Varying a minibinder against FabZ

The target is FabZ from Anaeromyxobacter dehalogenans, the 3-hydroxyacyl-[acyl-carrier-protein] dehydratase of bacterial fatty acid synthesis. The site we are concerned with is a stretch of beta strands and their adjoining loops.

Here is the target's sequence: MSESAERKSILDVVGIQKLLPHRPPFLLVDRVVEFEAHRRLVALKGVTMNEPFFQGHFPAQPVMPGVLILEALAQAAALLATMSLQPDEVKDKITYLMGIDGARFRRPVVPGDRLELEVEVTKQKGAVWKQTGVARVDGQVVAEAEFMAMLADRER

And here is our starting design, a helical minibinder of 91 residues: GPNDLTPDEVLTLLNGLLNKMERAMPGLGAEAKIAAARARLEALKADPDVTNGEQKSLTRQMLAIAEKHRKDSPEIRSIIKVLKLVYRLIN

Backbone model:
Amino acid sequence: MSESAERKSILDVVGIQKLLPHRPPFLLVDRVVEFEAHRRLVALKGVTMNEPFFQGHFPAQPVMPGVLILEALAQAAALLATMSLQPDEVKDKITYLMGIDGARFRRPVVPGDRLELEVEVTKQKGAVWKQTGVARVDGQVVAEAEFMAMLADRER
Amino acid sequence: GPNDLTPDEVLTLLNGLLNKMERAMPGLGAEAKIAAARARLEALKADPDVTNGEQKSLTRQMLAIAEKHRKDSPEIRSIIKVLKLVYRLIN
């Protein structure tokens, strides 16, 4: 009843900021709503007219830059990787984005949209993670790409 | 196995690491060695028959450059750690 009627947040933005170094205005993930360790994560981002990138992209026609949709997917991918590991496995580690392949931009994203950011593991070997990312608005794919990243120690 | 890194994936990782070395090491006297590693990386990217041995050899070459300067910054030490991880991931 209430569980099926409410979309529960698995991780809110306060929790996200404990796992990712990104901060506003470059933190582009608001909450995690689905998570299956080492397999899949769904995150959400509300897109509002107050986003700073709409000031320049474009003053007469606000549209979210496609590269920032990819950045949002990459942040969701980093959450999937860090949330899949034990706390001692992620301590003092950062994610290095090594590549983005096969990027496609299918539909524009505009103020008022709610991005659904779905990421899924396709390969993991040691610290290297490959993931597919698909962004949707109202169930329709707006962007997709493949991401390769490495989770590695931060040296002091 | 199906999760093993392909030559393209390895060379992508090494390219990113070499980019980091190029940014972290100006003024340390490593410029010629870094340029040689860059030239070798570009040659391997163009080669459809890249071997695991060639990938390991380039990784060791990059490690040798970075290890000489381990004490010069935390960024160089981070690069060393990641190069060692990549080396172990090559079959």

On the target, the strands carry Tyr96, Met98, Val128, Met148 and Met150, along with Lys123, Lys125 and Lys130. One loop holds Gly126 and Ala127, and another holds Glu155 and Arg156.

Every structure here, and every verdict on whether a change helps, harms or maintains binding, is computed rather than measured. Each trial makes one or more substitutions in the best design so far, which we call the parent. The starting design cannot be placed on the target with confidence, so we begin without reliable contacts.

Trial 1 makes L13F in the binder's first helix, exchanging leucine for a larger, aromatic side chain. The variant is inferior by the score. It has no dependable placement either, so contacts cannot tell us why, and we keep the starting design.

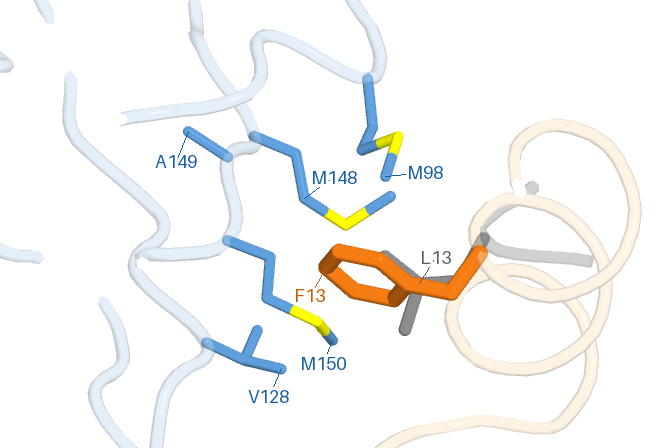
L13F, with the old side chain in gray, the new one in orange, and target residues including Met98, Val128, Met148 and Met150 in blue. Dashes in these pictures mark polar contacts in a single prediction; the text goes by what most predictions agree on, which may be fewer bonds.

Trial 2 is L5Y, in the loop before that helix, where the leucine has no known partners. By the score this is inferior too, and Leu5 stays. The binder's position remains uncertain, leaving the result unexplained.

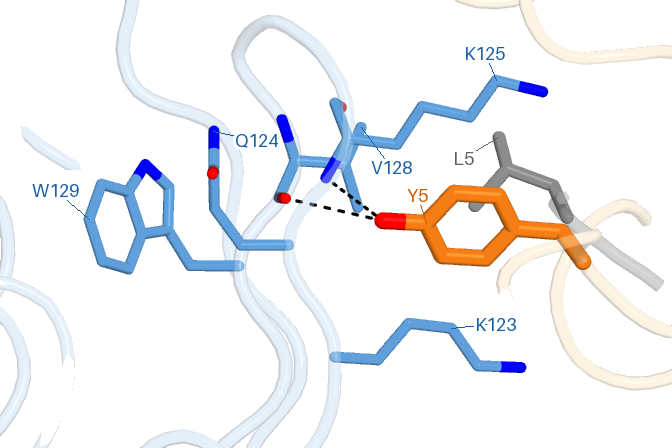
L5Y beside target Lys123, Gln124, Lys125, Val128 and Trp129.

Trial 3 pairs D4P, in the same loop, with R77K in the fourth helix, again with no contacts to go on. The pair scores as inferior and is dropped. Still lacking a trustworthy complex, we cannot say which substitution is responsible.

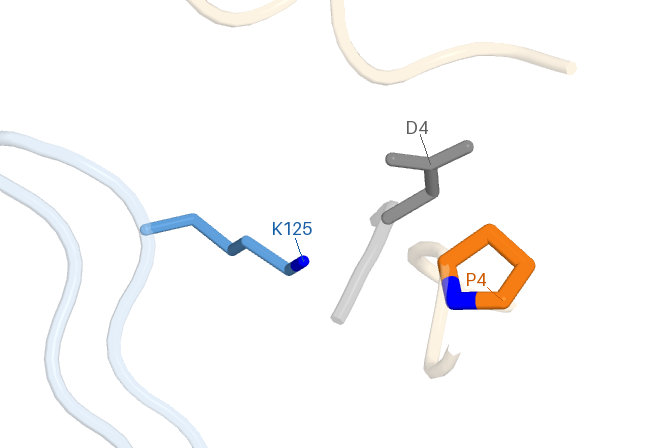
D4P beside target Lys125.

Trial 4 replaces two leucines whose partners are likewise unknown, with L17I in the first helix and L85E in the fourth. This design is superior by the score and becomes the parent, and it takes up a definite position on the target. Binder Glu85 hydrogen-bonds to the backbone of target Ala127 and lies against Ala127 and Met150, while binder Ile17 makes no consistent contact. A leucine side chain cannot form that hydrogen bond, so the glutamate may help locate the helix. But the substitutions arrive together, and isoleucine could contribute through the binder's own fold.

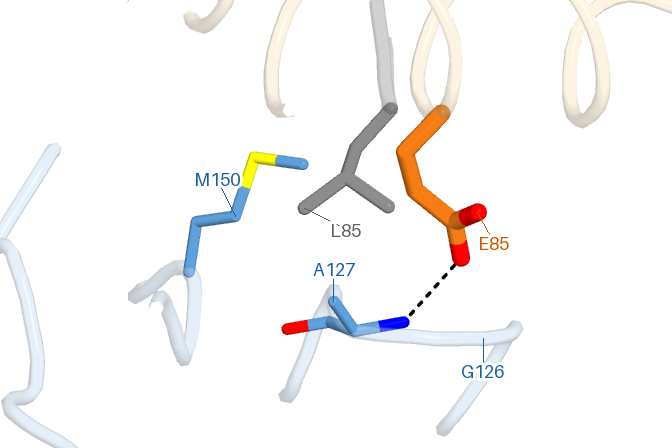
L85E with target Gly126, Ala127 and Met150.

Trial 5 makes A64K in the third helix, where the alanine has no lasting contact with the target. The score is essentially unchanged, and the parent stays. The lysine finds no partner either, which probably explains the indifference. Elsewhere, binder Lys81 gains contact with target Glu155, and binder Leu89 loses target Gly126.

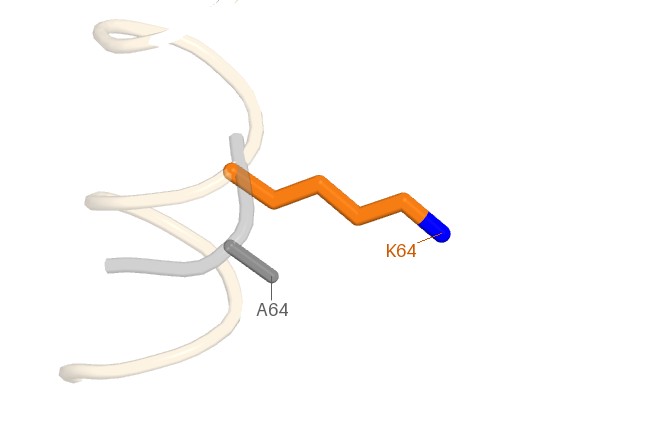
A64K, with no target residue near enough to be drawn.

Trial 6 is S78T in the fourth helix, where the serine touches target Glu155. The score rates it superior, and we carry it forward. Thr78 keeps that contact, hydrogen-bonds to the backbone of Glu155 and reaches target Tyr96. Nearby, binder Arg77 gains a hydrogen bond to the backbone of target Arg156 and binder Lys81 meets Glu155, although binder Leu89 leaves target Gly126. Threonine is serine with an added methyl group, and that extra bulk plausibly seats the helix against the tyrosine ring.

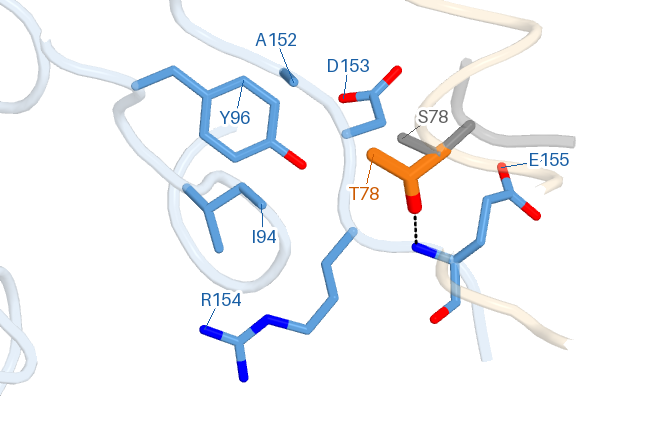
S78T among target residues including Tyr96, Ala152 and Glu155.

Trial 7 moves one helical turn along to V82L, where the valine rests on target Tyr96 and Met150. Leucine is superior by the score, giving us a new parent. It touches the same residues, so the likely explanation is that a longer hydrophobic side chain fills the space better. The gain comes even though binder Thr78 loses its hydrogen bond and binder Thr12 loses contact with target Met98.

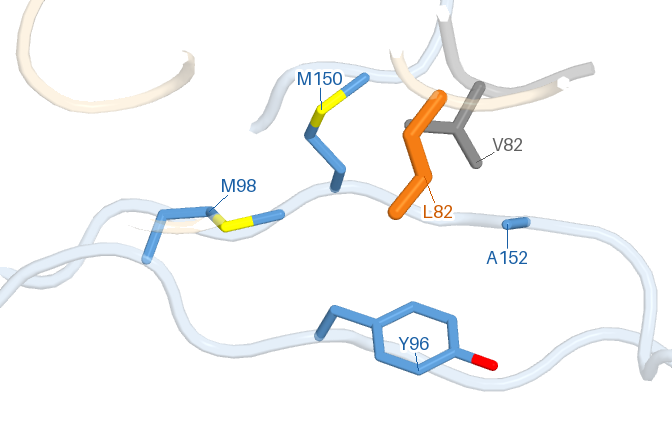
V82L with target Tyr96, Met98, Met150 and Ala152.

Trial 8 combines K20E and N91E. Binder Lys20, in the first helix, lies against target Tyr96, and Asn91, at the binder's tail, just grazes target Lys125. The result is level with the parent, and neither substitution is kept. Glu20 still touches the tyrosine, Glu91 has no regular partner, and binder Thr12 regains target Met98. The tolerated charge reversal suggests that position 20 meets the ring mainly through its carbon chain.

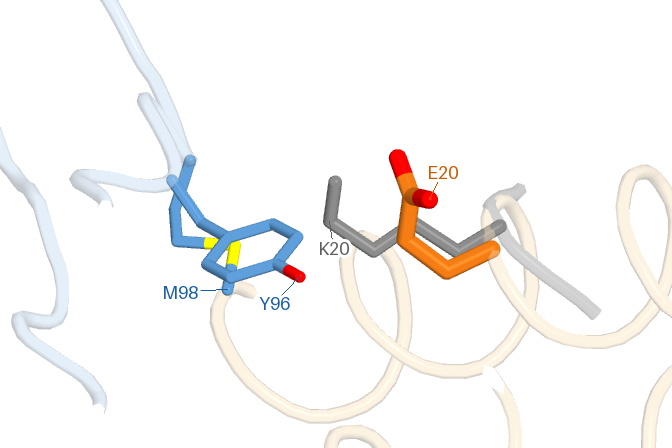
K20E beside target Tyr96 and Met98.

Trial 9 is L13W. In the present parent, binder Leu13 sits among target Met98, Val128, Met148 and Met150. Tryptophan is far inferior by the score, so leucine remains. The binder can no longer be placed reliably, and a reasonable inference is that the rigid double ring is too large for this hydrophobic patch.

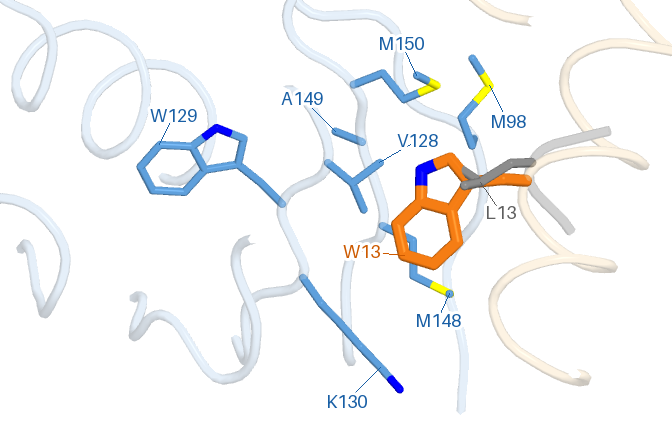
L13W among target residues including Met98, Val128, Met148 and Met150.

Trial 10 changes the same leucine with L13E and adds E75K, at a fourth-helix position with no stable target contact. The score puts this variant far inferior to the parent, and it is discarded. Again no dependable complex emerges. Burying a charge among methionines and a valine is costly, so L13E is the likelier cause, though the trial does not isolate it.

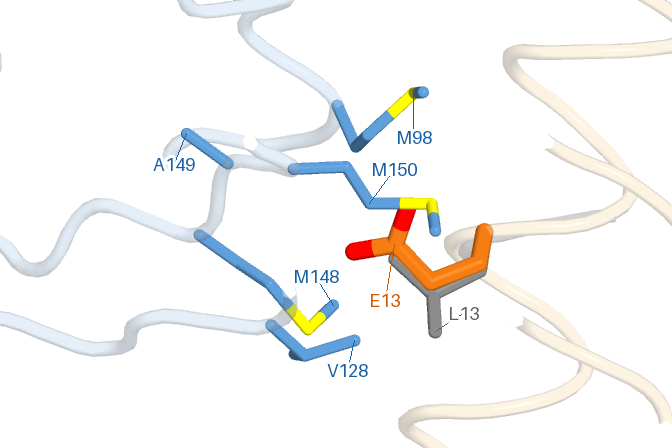
L13E, overlaid on the parent's pose, near target Met98, Val128, Met148 and Met150.

Trial 11 makes P74A near the start of the fourth helix, where the proline touches target Glu155 and Arg156. The two designs score about alike, and the parent stands. Alanine preserves both contacts, so the proline ring appears unnecessary for them.

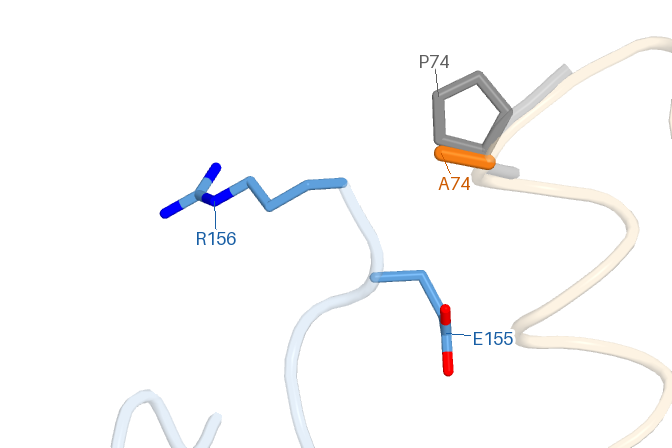
P74A beside target Glu155 and Arg156.

Trial 12 repeats P74A together with T12M, at a first-helix threonine that touches target Met148. The outcome is comparable by the score, and neither is adopted. Ala74 behaves as before, while binder Met12 keeps Met148 and extends to target Gly99. An added contact, we see, need not make a better design.

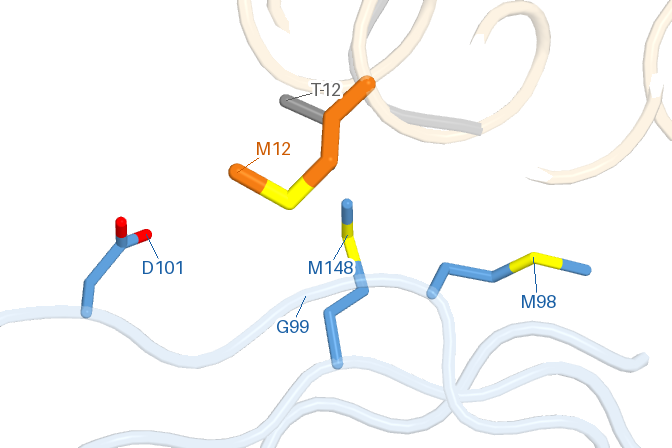
T12M with target Met98, Gly99, Asp101 and Met148.

Trial 13 is T78V, replacing the hydroxyl with a methyl group on a threonine that now rests against target Tyr96. It scores on a par with the parent, which we retain. Val78 touches both Tyr96 and Glu155 of the target. Since valine does about as well without a hydroxyl, threonine's earlier advantage over serine probably lies in its branched shape.

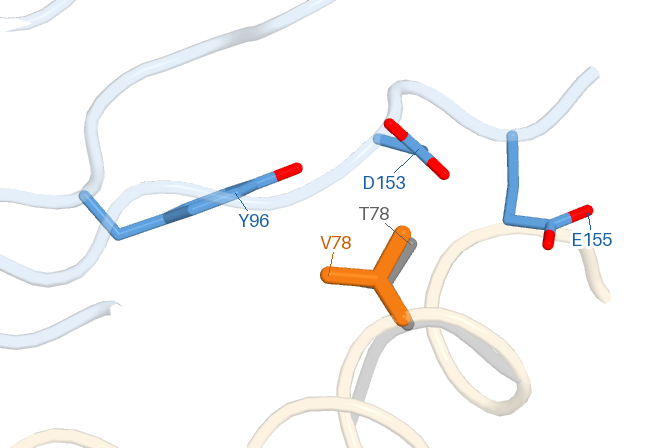
T78V with target Tyr96, Asp153 and Glu155.

Trial 14 combines N3Q and L89D. Asn3, in the binder's opening loop, brushes target Lys123, Gln124 and Lys125, while Leu89, late in the fourth helix, lies on target Lys125 and Gly126. The combination is inferior by the score and is set aside. Gln3 contacts Lys123 and hydrogen-bonds to the backbone of Gln124, but Asp89 keeps only Lys125. Binder Glu85 also loses its hydrogen bond to target Ala127 and its contact with Met150. Perhaps the new aspartate repels that glutamate, one turn away, although we cannot exclude an effect of N3Q.

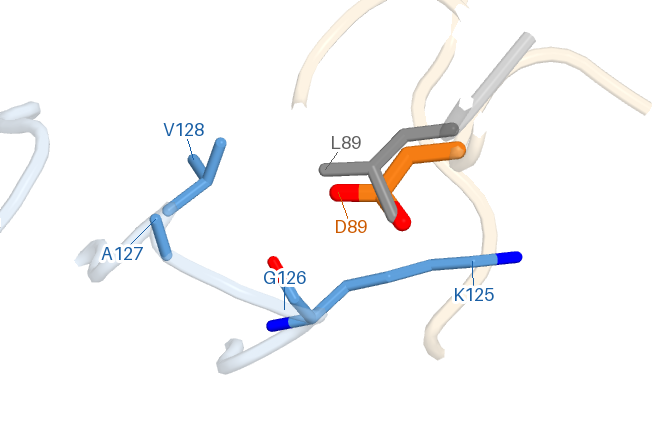
L89D with target Lys125, Gly126, Ala127 and Val128.

Trial 15 makes K20M, N52D, P74A and T78V. In the parent, Lys20 and Thr78 touch target Tyr96, Pro74 touches target Glu155 and Arg156, and Asn52, in the third helix, has no persistent target contact. By the score the set is superior, and all four pass into the new parent. Met20 lies against Tyr96, Val78 meets Tyr96 and Glu155, Ala74 keeps proline's partners, and Asp52 stays off the interface. P74A and T78V each make little difference alone, which points tentatively to uncharged methionine suiting the tyrosine ring. Still, N52D or the combination itself could be responsible.

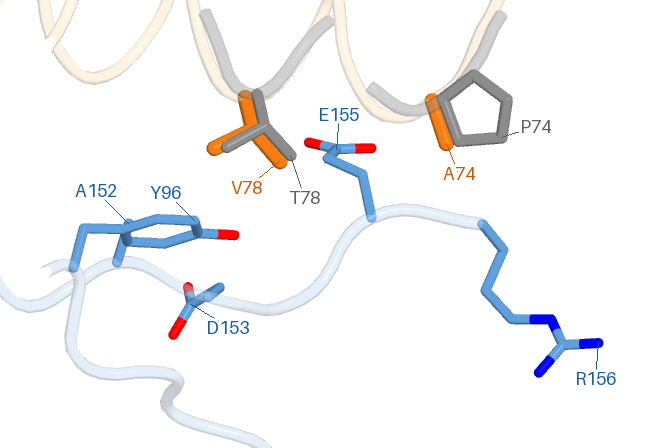
T78V and P74A with target residues including Tyr96, Glu155 and Arg156.

Trial 16 revisits L13F in this parent, whose leucine still contacts target Met98, Val128, Met148 and Met150. Phenylalanine again proves inferior by the score and is not kept. It retains all those partners and adds target Ala149, while binder Leu89 gains target Val128, so the contacts alone do not explain the decline. Taken with tryptophan's larger penalty, the result suggests a space that fits leucine and grows crowded as aromatic bulk is added.

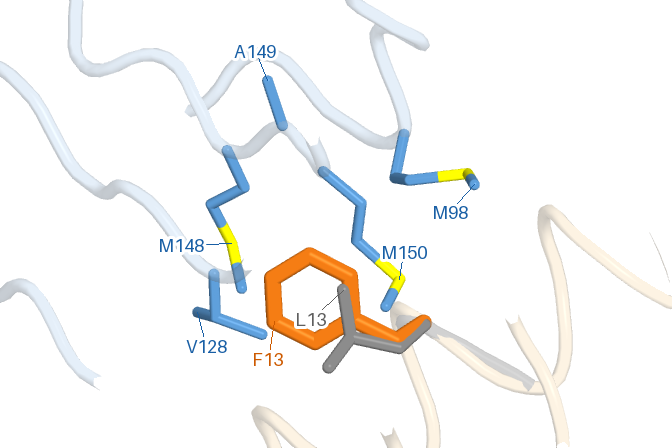
L13F with target Met98, Val128, Met148, Ala149 and Met150.

Trial 17 makes I17E, A74N, E85V and N91Y. Binder Ile17 lightly touches target Met98 and Met150, Ala74 meets target Glu155 and Arg156, and Asn91 skims target Lys125. Binder Glu85 holds the backbone of target Ala127 and touches Met150. The variant is far inferior by the score, and the parent stands. No reliable placement survives. A charge beside the methionines and the loss of the Glu85 hydrogen bond are both plausible causes, but we cannot apportion the effect among four substitutions.

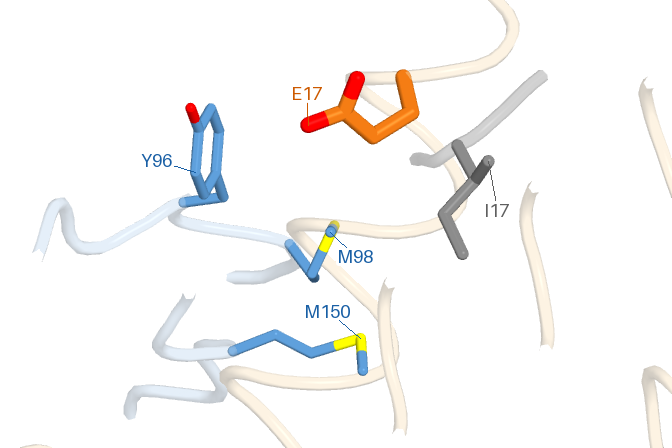
I17E, overlaid on the parent's pose, near target Tyr96, Met98 and Met150.

The best design overall is therefore that of trial 15. Relative to the start it carries L17I, K20M, N52D, P74A, S78V, V82L and L85E. It is far superior to the start by the score, and its interface is predicted with confidence.

Its sequence is: GPNDLTPDEVLTLLNGILNMMERAMPGLGAEAKIAAARARLEALKADPDVTDGEQKSLTRQMLAIAEKHRKDSAEIRVIIKLLKEVYRLIN

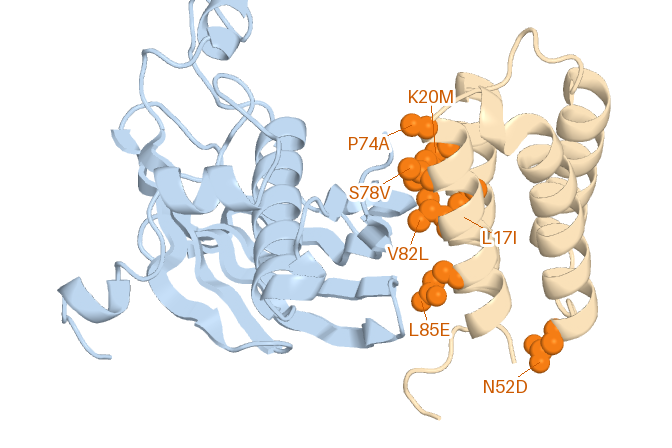
The whole final complex, with the target in pale blue, the binder in pale orange and side chains that differ from the start as orange spheres.

So what does this target want from a binder? The predictions favor two helices laying aliphatic side chains of moderate size across its strands. Binder Leu13 fits among target Met98, Val128, Met148 and Met150. Leucine is preferred to valine at binder position 82, spanning target Tyr96 and Met150, and binder Val86 also covers Met150. Beside Tyr96, position 78 is best served by a branched threonine or valine, and the best design has methionine at position 20. Position 74 accepts proline or alanine.

Around that center, the predictions favor polar partners. Binder Glu85 hydrogen-bonds to the backbone of target Ala127. Binder Asp4 forms a salt bridge with target Lys125, binder Glu9 with target Lys123 and Lys130, and binder Arg77 and Lys81 with target Glu155, though no trial tests these bridges separately.

The predictions argue against aromatic side chains at position 13 and tyrosine at position 5. Less certainly, because the substitutions come in combinations, they also argue against acidic residues at positions 13, 17 and 89, and against giving up Glu85.